Nanobody binding to a Hymenobacter STAS/SEC14 domain

The surface covered by the nanobody combined helices, strands and loops of a STAS/SEC14 domain-containing protein from Hymenobacter, with hydrophobic side chains lying among polar and acidic ones. All structures and effects described here were computed predictions, unverified by experiment.

Target sequence: MPASFPTSIAEFVEFHYRPEQGVLTGRWLRPVSARELQQSYEALAAARPTRYWLLDLRRRGPASEDDTHWVLTEFVPGLAATLGGRVYLAFLVAAGHLSPEEQATGSPMVLDETAHVRLFTEETTALAWLNGRQHHDSA

Starting nanobody sequence: QVQLVESGGGLVQPGRSLRLSCAASGYRVRYRDKAWYRQAPGKQRELVASIDVFRDAEYADSVKGRFTISRDNGKNTVYLQMNSLKPEDTAVYYCNVGDGEYWGQGTQVTVSS

A model of the two together, with the target as the first chain:
């Protein structure tokens, strides 16, 4: 774990960085409060600057509409602006949340100039999507 | 600015299926929780199903196992797949955002022989 990722935050969200792929992974370990959710995103962004994120929501518990709105309309666009490019974010959600057709490619959630966000039920599929985005960008 | 437009209602025989759609427009509703309600003649409007942006869904007991709510976040559209329809499902079905804040005009579903 990098020295900049706070031990208190690590109690409820795991941080991993895959340098070969340039993918930041965050995994919530338990349900979190609104404050803990915001702290998670801020700490992950500070730990490693990258536009390619995998976030495992399967243990995070529910988030309010206000928190979800903050993530998608304020945090993610802010990250894109800070890093100078589009953010690619894969959310890992519980099995059964996607149809069989969607499981192969994920399900688009946000598709605009600041971010492409997709839902996945399998981590290997999410990583394949993120790797494909990096391949396309780094030509 | 917010518009919710339902479609897909109709007259069907018991045991058949229908798929309702609600096309939502407006930035304020794009990532909000979306729901289907229904109102049968002589009854109060009741929640049928709701779904958040991450696809976590809730269902009324009377429809669980027969109805499936889904959403396409890219198209800002929510769907209700209604299988094994019963005469008791006859109602006007309404799309809703924000726990009553925004409503569509409704689409009639009639299940009869």
């Amino acid at each position: 774990m990098p020295a900049s990722f706070p031990t208190s935050i690590a109690e409820f969200v795991e941080f991993h960085y895959r340098p070969e792929q340039g993918v930041l992974t965050g995994r919530w370990l338990r349900p979190v409060s609104a404050r803990e959710l915001q702290q998670s995103y801020e700490a992950l962004a500070a730990a490693r600057p990258t536009r390619y994120w995998l976030l495992d929501l399967r243990r995070r518990g529910p988030a309010s509409e206000d928190d979800t709105h903050w993530v998608l309309t304020e945090f993610v666009p802010g990250l894109a602006a800070t890093l100078g490019g589009r953010v690619y974010l894969a959310f890992l959600v519980a099995a059964g949340h996607l149809s069989p057709e969607e499981q192969a490619t994920g399900s688009p959630m946000v598709l605009d100039e600041t971010a492409h966000v997709r839902l996945f039920t399998e981590e290997t599929t999410a990583l394949a999507w993120l790797n494909g985005r990096q391949h396309h960008d780094s030509a | 600015q917010v518009q919710l437009v339902e479609s897909g209602g109709g007259l069907v025989q018991p045991g058949r299926s229908l798929r309702l759609s609600c096309a939502a427009s407006g930035y304020r509703v794009r990532y909000r929780d979306k729901a289907w309600y229904r109102q049968a003649p002589g009854k109060q409007r009741e929640l049928v199903a709701s779904i958040d942006v991450f696809r976590d869904a809730e269902y009324a007991d009377s429809v669980k196992g027969r109805f499936t709510i889904s959403r396409d976040n890219g198209k800002n559209t929510v769907y209700l797949q209604m299988n094994s329809l019963k005469p008791e499902d006859t109602a006007v079905y309404y799309c809703n955002v924000g726990d009553g804040e925004y409503w569509g005009q409704g689409t009639q579903v009639t299940v009869s022989s």

Numbering ran sequentially along each chain, without an antibody scheme. Each variant was made from and compared with the template, the best design up to that point. Changed positions always belonged to the nanobody, and their contact partners to the target.

The first variant had asparagine in place of Tyr27, aspartate in place of Tyr31 and asparagine in place of Asp33, all in CDR1. Modelled with the target, it seemed about equal as a binder, so the template stayed. Position 27 made no steady contact either way. Tyr31 had rested on the target's Leu72, Thr73 and Val110, whereas aspartate only grazed that area. Asn33 removed a negative charge beside the target's Glu65 but lost a backbone hydrogen bond to it, and the nanobody's Asp99 moved close instead.

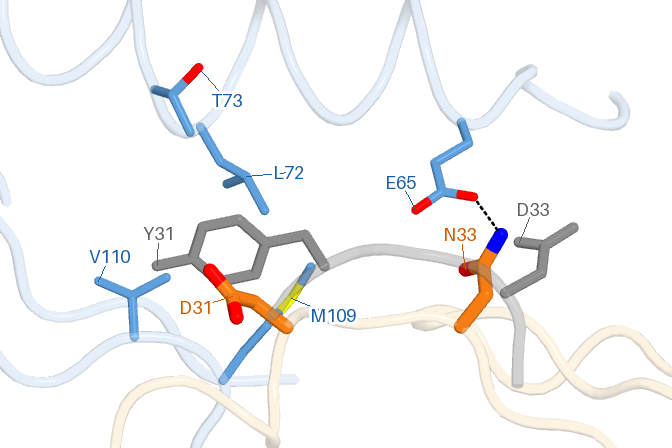
Aspartate in place of Tyr31 and asparagine in place of Asp33, with old side chains gray, new ones orange, and target residues including Glu65, Leu72 and Val110 blue. Here and below, any dashes link polar atoms that lie close in one sampled model; the description keeps to bonds found in a majority of the models.

With leucine in place of Tyr31 and, in CDR2, leucine in place of Arg55 and asparagine in place of Asp56, we expected stronger binding, and this became the template. Arg55 had bonded to the target's His97, Glu102 and Ser107, while leucine lay against Gly96, Leu98 and Leu119, a plausible hydrophobic fit. Leu31 met Met109, and position 56 lost its hydrogen bond to His97. The pose also shifted, bringing the nanobody's framework onto His97, so no single change could be credited.

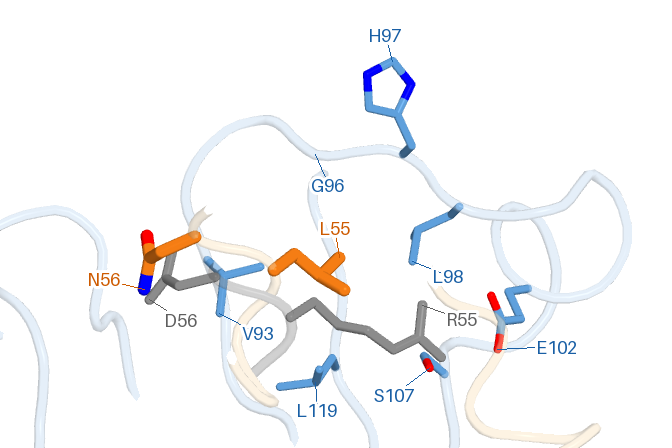
Leucine in place of Arg55 and asparagine in place of Asp56, with target residues including His97, Leu98, Glu102 and Leu119.

Next came aspartate in place of Arg28, asparagine in place of Asp33 and arginine in place of Leu55, which together were predicted to hurt binding. Arg55 regained its Glu102 salt bridge and Ser107 hydrogen bond, but leucine's packing and some framework contacts disappeared. Position 28 stayed unengaged and Asn33 still met Glu65. This hinted that position 55 preferred hydrophobic packing, without isolating the effect.

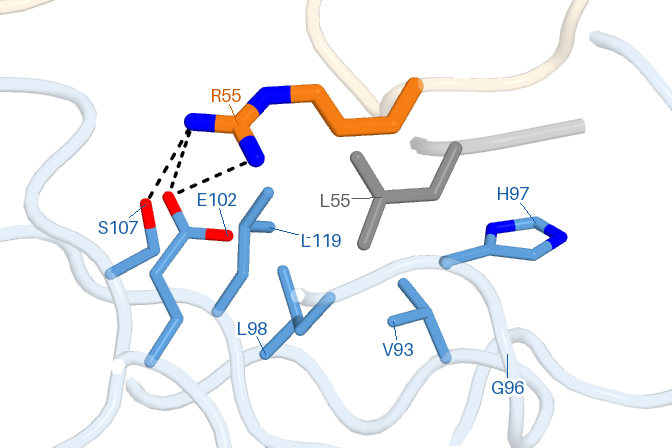
Arginine in place of Leu55, with target residues including Leu98, Glu102, Ser107 and Leu119.

When histidine was introduced in place of Leu31, the modelled complex was weaker. Histidine touched the target's Leu72 instead of Met109, which the nanobody's Arg30 took up. That exchange did not clearly explain the loss.

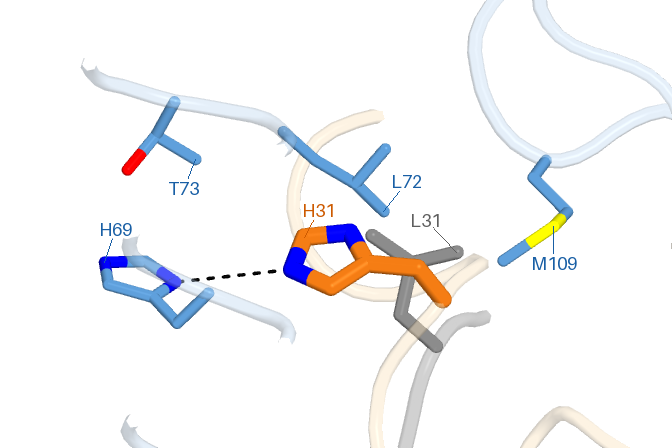
Histidine in place of Leu31, with target residues His69, Leu72, Thr73 and Met109.

For glycine in place of Phe54, in CDR2, the prediction was greatly weakened binding, with no reliable pose. The ring had sat among the target's Leu57, Thr68, Phe91, Val93, Met109 and Leu119. Lacking a side chain, glycine presumably left this largely hydrophobic pocket empty.

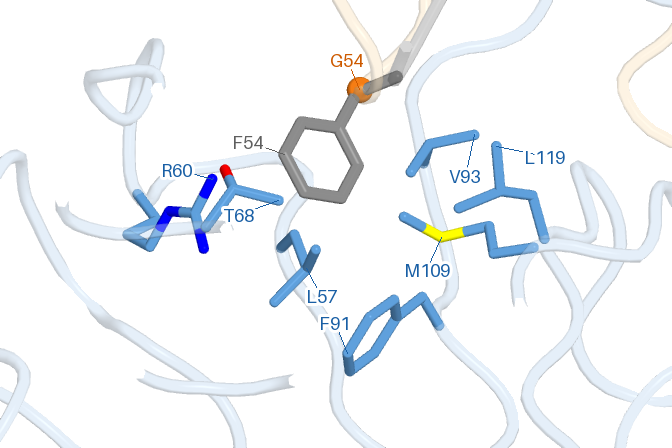
Glycine in place of Phe54, with target residues including Leu57, Phe91, Val93 and Met109.

A variant with asparagine in place of Asp33, glycine in place of Phe54 and phenylalanine in place of Leu55 seemed a far weaker binder in the model, and could not be placed with confidence. Glycine alone had done the same, so little could be learned about the other changes, except that they offered no rescue.

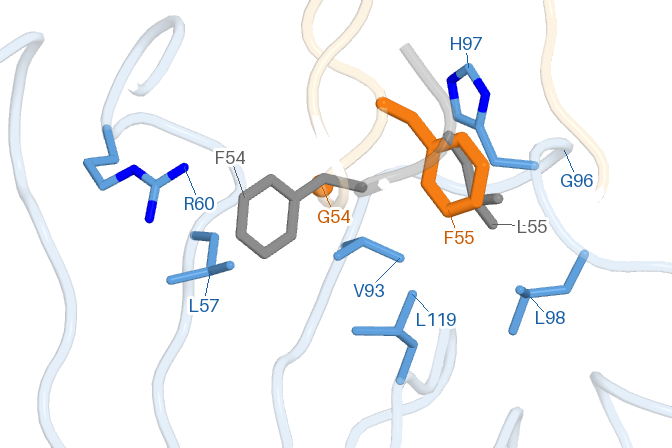
Phenylalanine in place of Leu55 and glycine in place of Phe54, with target residues including Leu57, Leu98 and Leu119.

For isoleucine in place of Phe54, we expected weaker binding than the template's. Of the ring's partners, only Leu57 remained, although the nanobody's Val53 reached the target's Thr68. Hydrophobicity alone was apparently insufficient when the side chain was shorter and branched near the backbone.

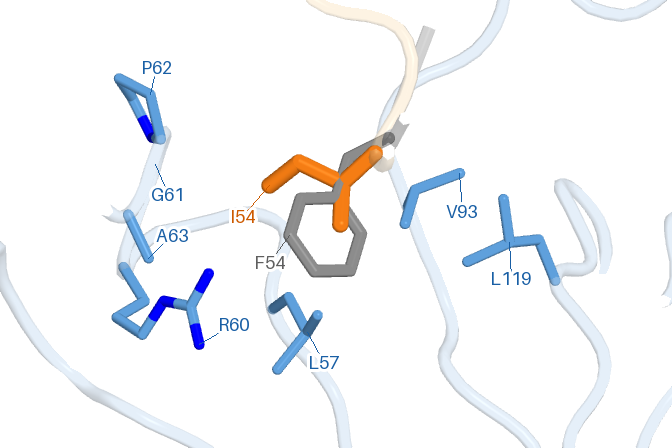
Isoleucine in place of Phe54, with target residues including Leu57, Val93 and Leu119.

Glutamine in place of Arg30, in CDR1, was predicted to help binding and was carried into the template. Arginine had only brushed the target's Pro108 and Met109. Glutamine lay against Met109 and hydrogen-bonded to its backbone, while the nanobody's Asn73 gained a bond to the Pro108 backbone. A shorter, neutral amide may have suited this exposed stretch of strand.

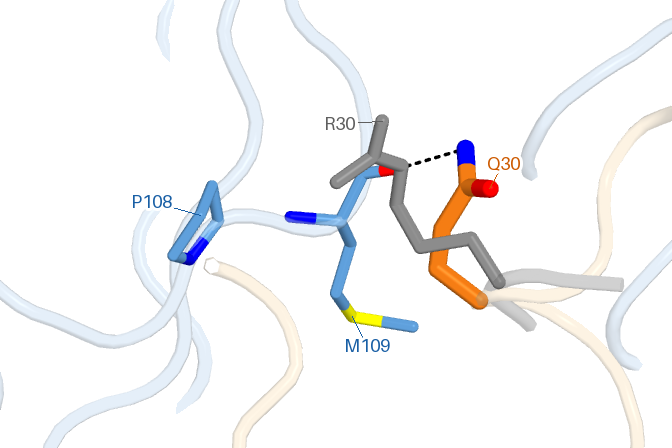
Glutamine in place of Arg30, with target residues Pro108 and Met109.

With methionine in place of Asp33, the modelled complex was about as tight as before, and the template stayed. The backbone hydrogen bond to Glu65 survived, while both the like-charge pairing and the packing against it vanished. Any relief from repulsion may have been offset by lost contact.

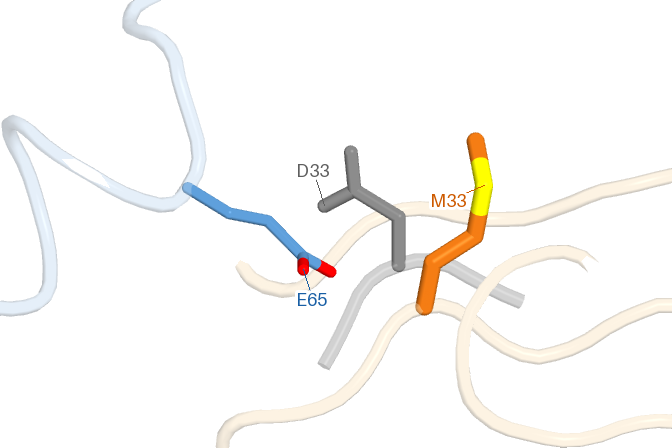
Methionine in place of Asp33, with the target's Glu65.

For threonine in place of Leu31, asparagine in place of Asp52 and glycine in place of Val53, the prediction was much weaker binding and no dependable pose. Leu31 had covered the target's Leu72 and Met109, Val53 also touched Met109, and Asp52 barely reached Pro62. Shrinking both hydrophobic side chains was a plausible cause, but the changes could not be separated.

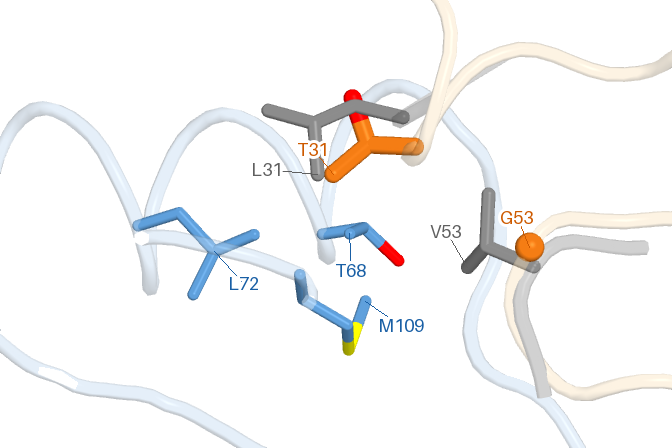
Threonine in place of Leu31 and glycine in place of Val53, with target residues Thr68, Leu72 and Met109.

The variant with leucine in place of Phe54 appeared a weaker binder when modelled. Leucine kept Leu57, Phe91 and Met109 but missed Thr68, Val93 and Leu119, suggesting that it filled only part of the space the ring had occupied.

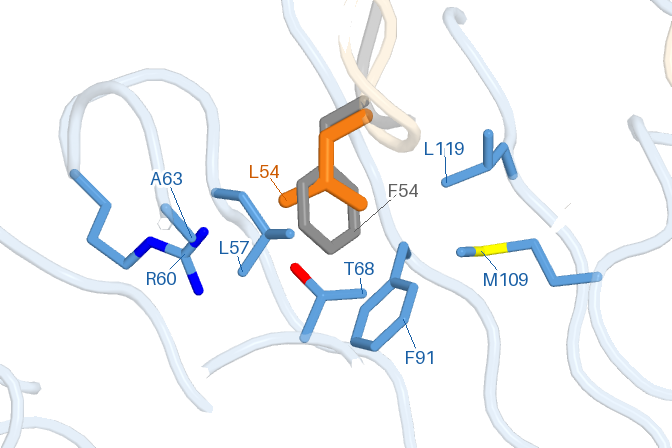
Leucine in place of Phe54, with target residues including Leu57, Phe91, Met109 and Leu119.

For tyrosine in place of Leu31, we expected stronger binding, and the starting residue thus returned to the template. Tyrosine kept Leu72, traded Met109 for Val110 and formed a hydrogen bond to His69 that the starting design lacked. Elsewhere in CDR1, Arg28 gained a salt bridge with the target's Asp112, Gln30 met Pro108 and Arg32 lay against Glu65. The whole loop seemed better seated.

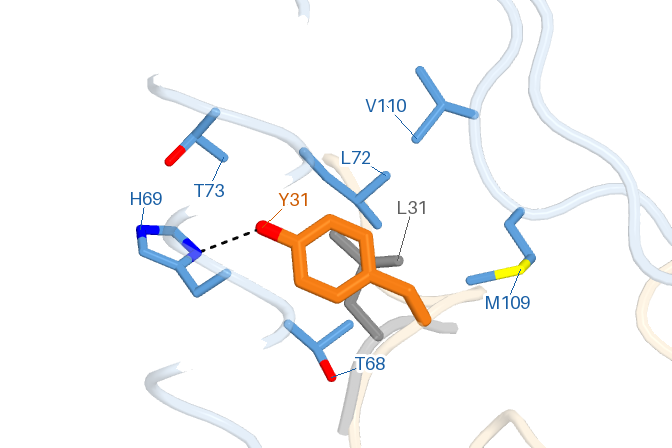
Tyrosine in place of Leu31, with target residues including His69, Leu72 and Val110.

Then came phenylalanine in place of Tyr31, which was predicted to hurt binding severely. The ring still covered Leu72 and Val110 and added Thr73, but without a hydroxyl it made no bond to His69. The nanobody's Arg28 also lost its salt bridge, and Gln30 left Pro108. In this template the hydroxyl probably helped position the loop.

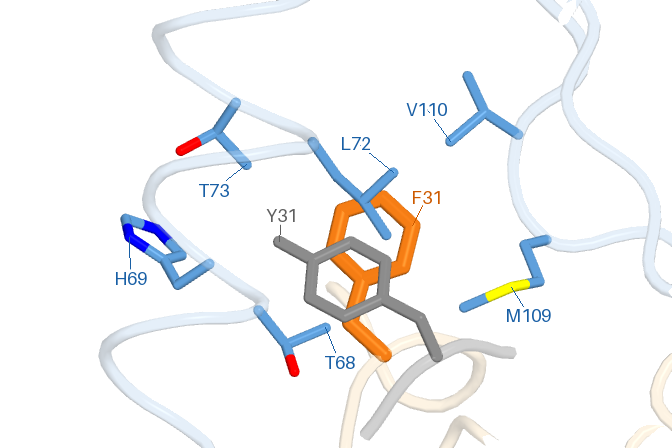
Phenylalanine in place of Tyr31, with target residues including His69, Leu72, Thr73 and Val110.

When serine was introduced in place of Asp33, the modelled complex was much weaker. Locally it looked attractive, replacing a like-charge pairing with hydrogen bonds to Glu65. However, the nanobody lost its Arg28 salt bridge, its Tyr31 bond to His69 and its Arg32 packing on Glu65. Since methionine had been tolerated earlier, a rearranged loop seemed a likelier cause than the missing charge.

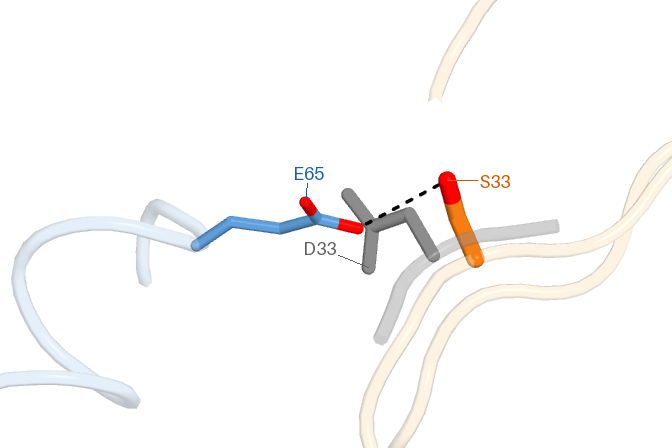
Serine in place of Asp33, with the target's Glu65.

For glutamine in place of Val53, in CDR2, the prediction was sharply weakened binding. Glutamine kept valine's contact with Met109 and added a hydrogen bond to the target's Thr68. Yet the salt bridges from the nanobody's Arg28 to Asp112 and from its Arg71 to Glu102 broke. The longer side chain may have nudged the binder out of position.

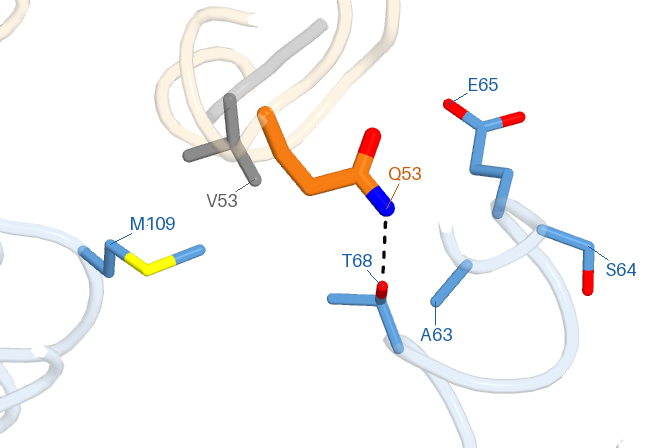
Glutamine in place of Val53, with target residues including Glu65, Thr68 and Met109.

The variant with serine in place of Asp99, in CDR3, seemed a weaker binder in the model. Aspartate had no steady target contact and serine only skimmed Glu65, but the Arg28 salt bridge and Tyr31 hydrogen bond were lost. The local contacts did not explain this, and the effect was perhaps indirect.

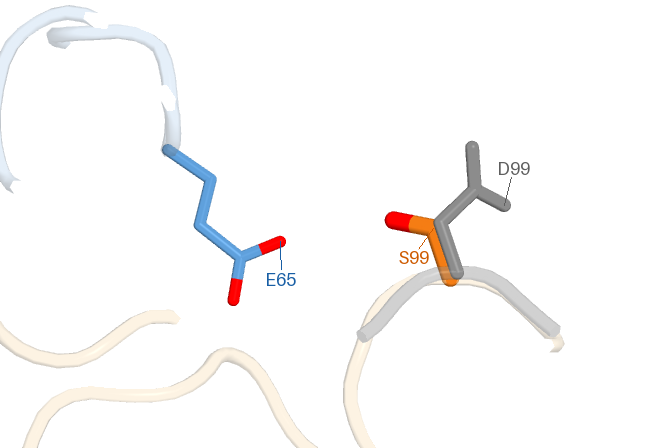
Serine in place of Asp99, with the target's Glu65.

For lysine in place of Phe54, we expected weaker binding. The nanobody took a different pose, with lysine against the target's Leu72 and Thr73, a backbone hydrogen bond to His69 and a salt bridge to Asp112. Its charge was presumably ill suited to the hydrophobic pocket.

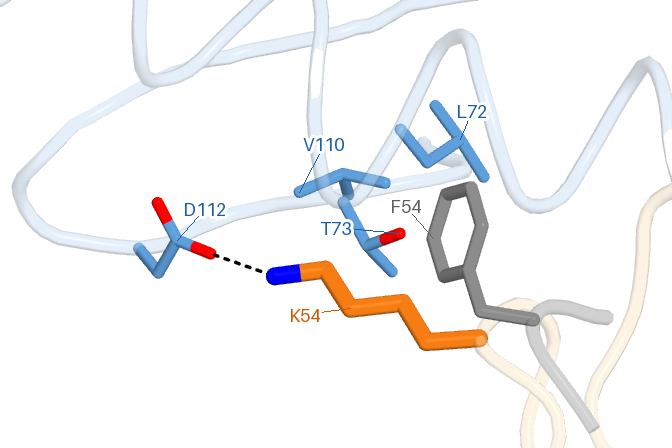
Lysine in place of Phe54, with the old binder laid onto the new pose beside target residues Leu72, Thr73, Val110 and Asp112.

The best design was the template obtained on restoring Tyr31. It differed from the start by glutamine in place of Arg30, leucine in place of Arg55 and asparagine in place of Asp56. It was predicted to bind far better than the start, with moderate confidence in the interface.

Final nanobody sequence: QVQLVESGGGLVQPGRSLRLSCAASGYRVQYRDKAWYRQAPGKQRELVASIDVFLNAEYADSVKGRFTISRDNGKNTVYLQMNSLKPEDTAVYYCNVGDGEYWGQGTQVTVSS

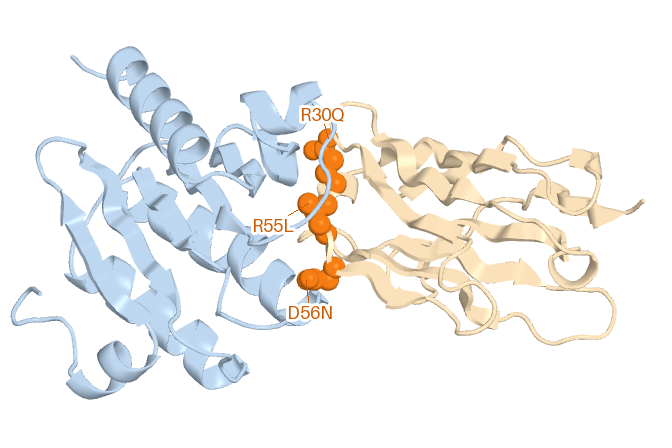
The whole final complex, with the target pale blue, the nanobody pale orange and side chains differing from the start as orange spheres.

The predictions favored a hydrophobic CDR2: phenylalanine at 54 in the pocket around the target's Leu57, Phe91 and Met109, compact valine at 53 and, less certainly, leucine at 55 against Leu98 and Leu119. In CDR1 they favored a neutral amide at 30 along Pro108 and Met109, and tyrosine at 31 to pack on Leu72 and Val110 while bonding to His69. The nanobody's Arg28, Arg32 and framework Arg71 supplied positive charges for the target's Asp112, Glu65 and Glu102, respectively. The predictions argued against smaller or charged residues at 54, glutamine at 53, removing the hydroxyl at 31, and serine at 33 or 99. A new local hydrogen bond was not expected to pay off when established contacts around it were lost.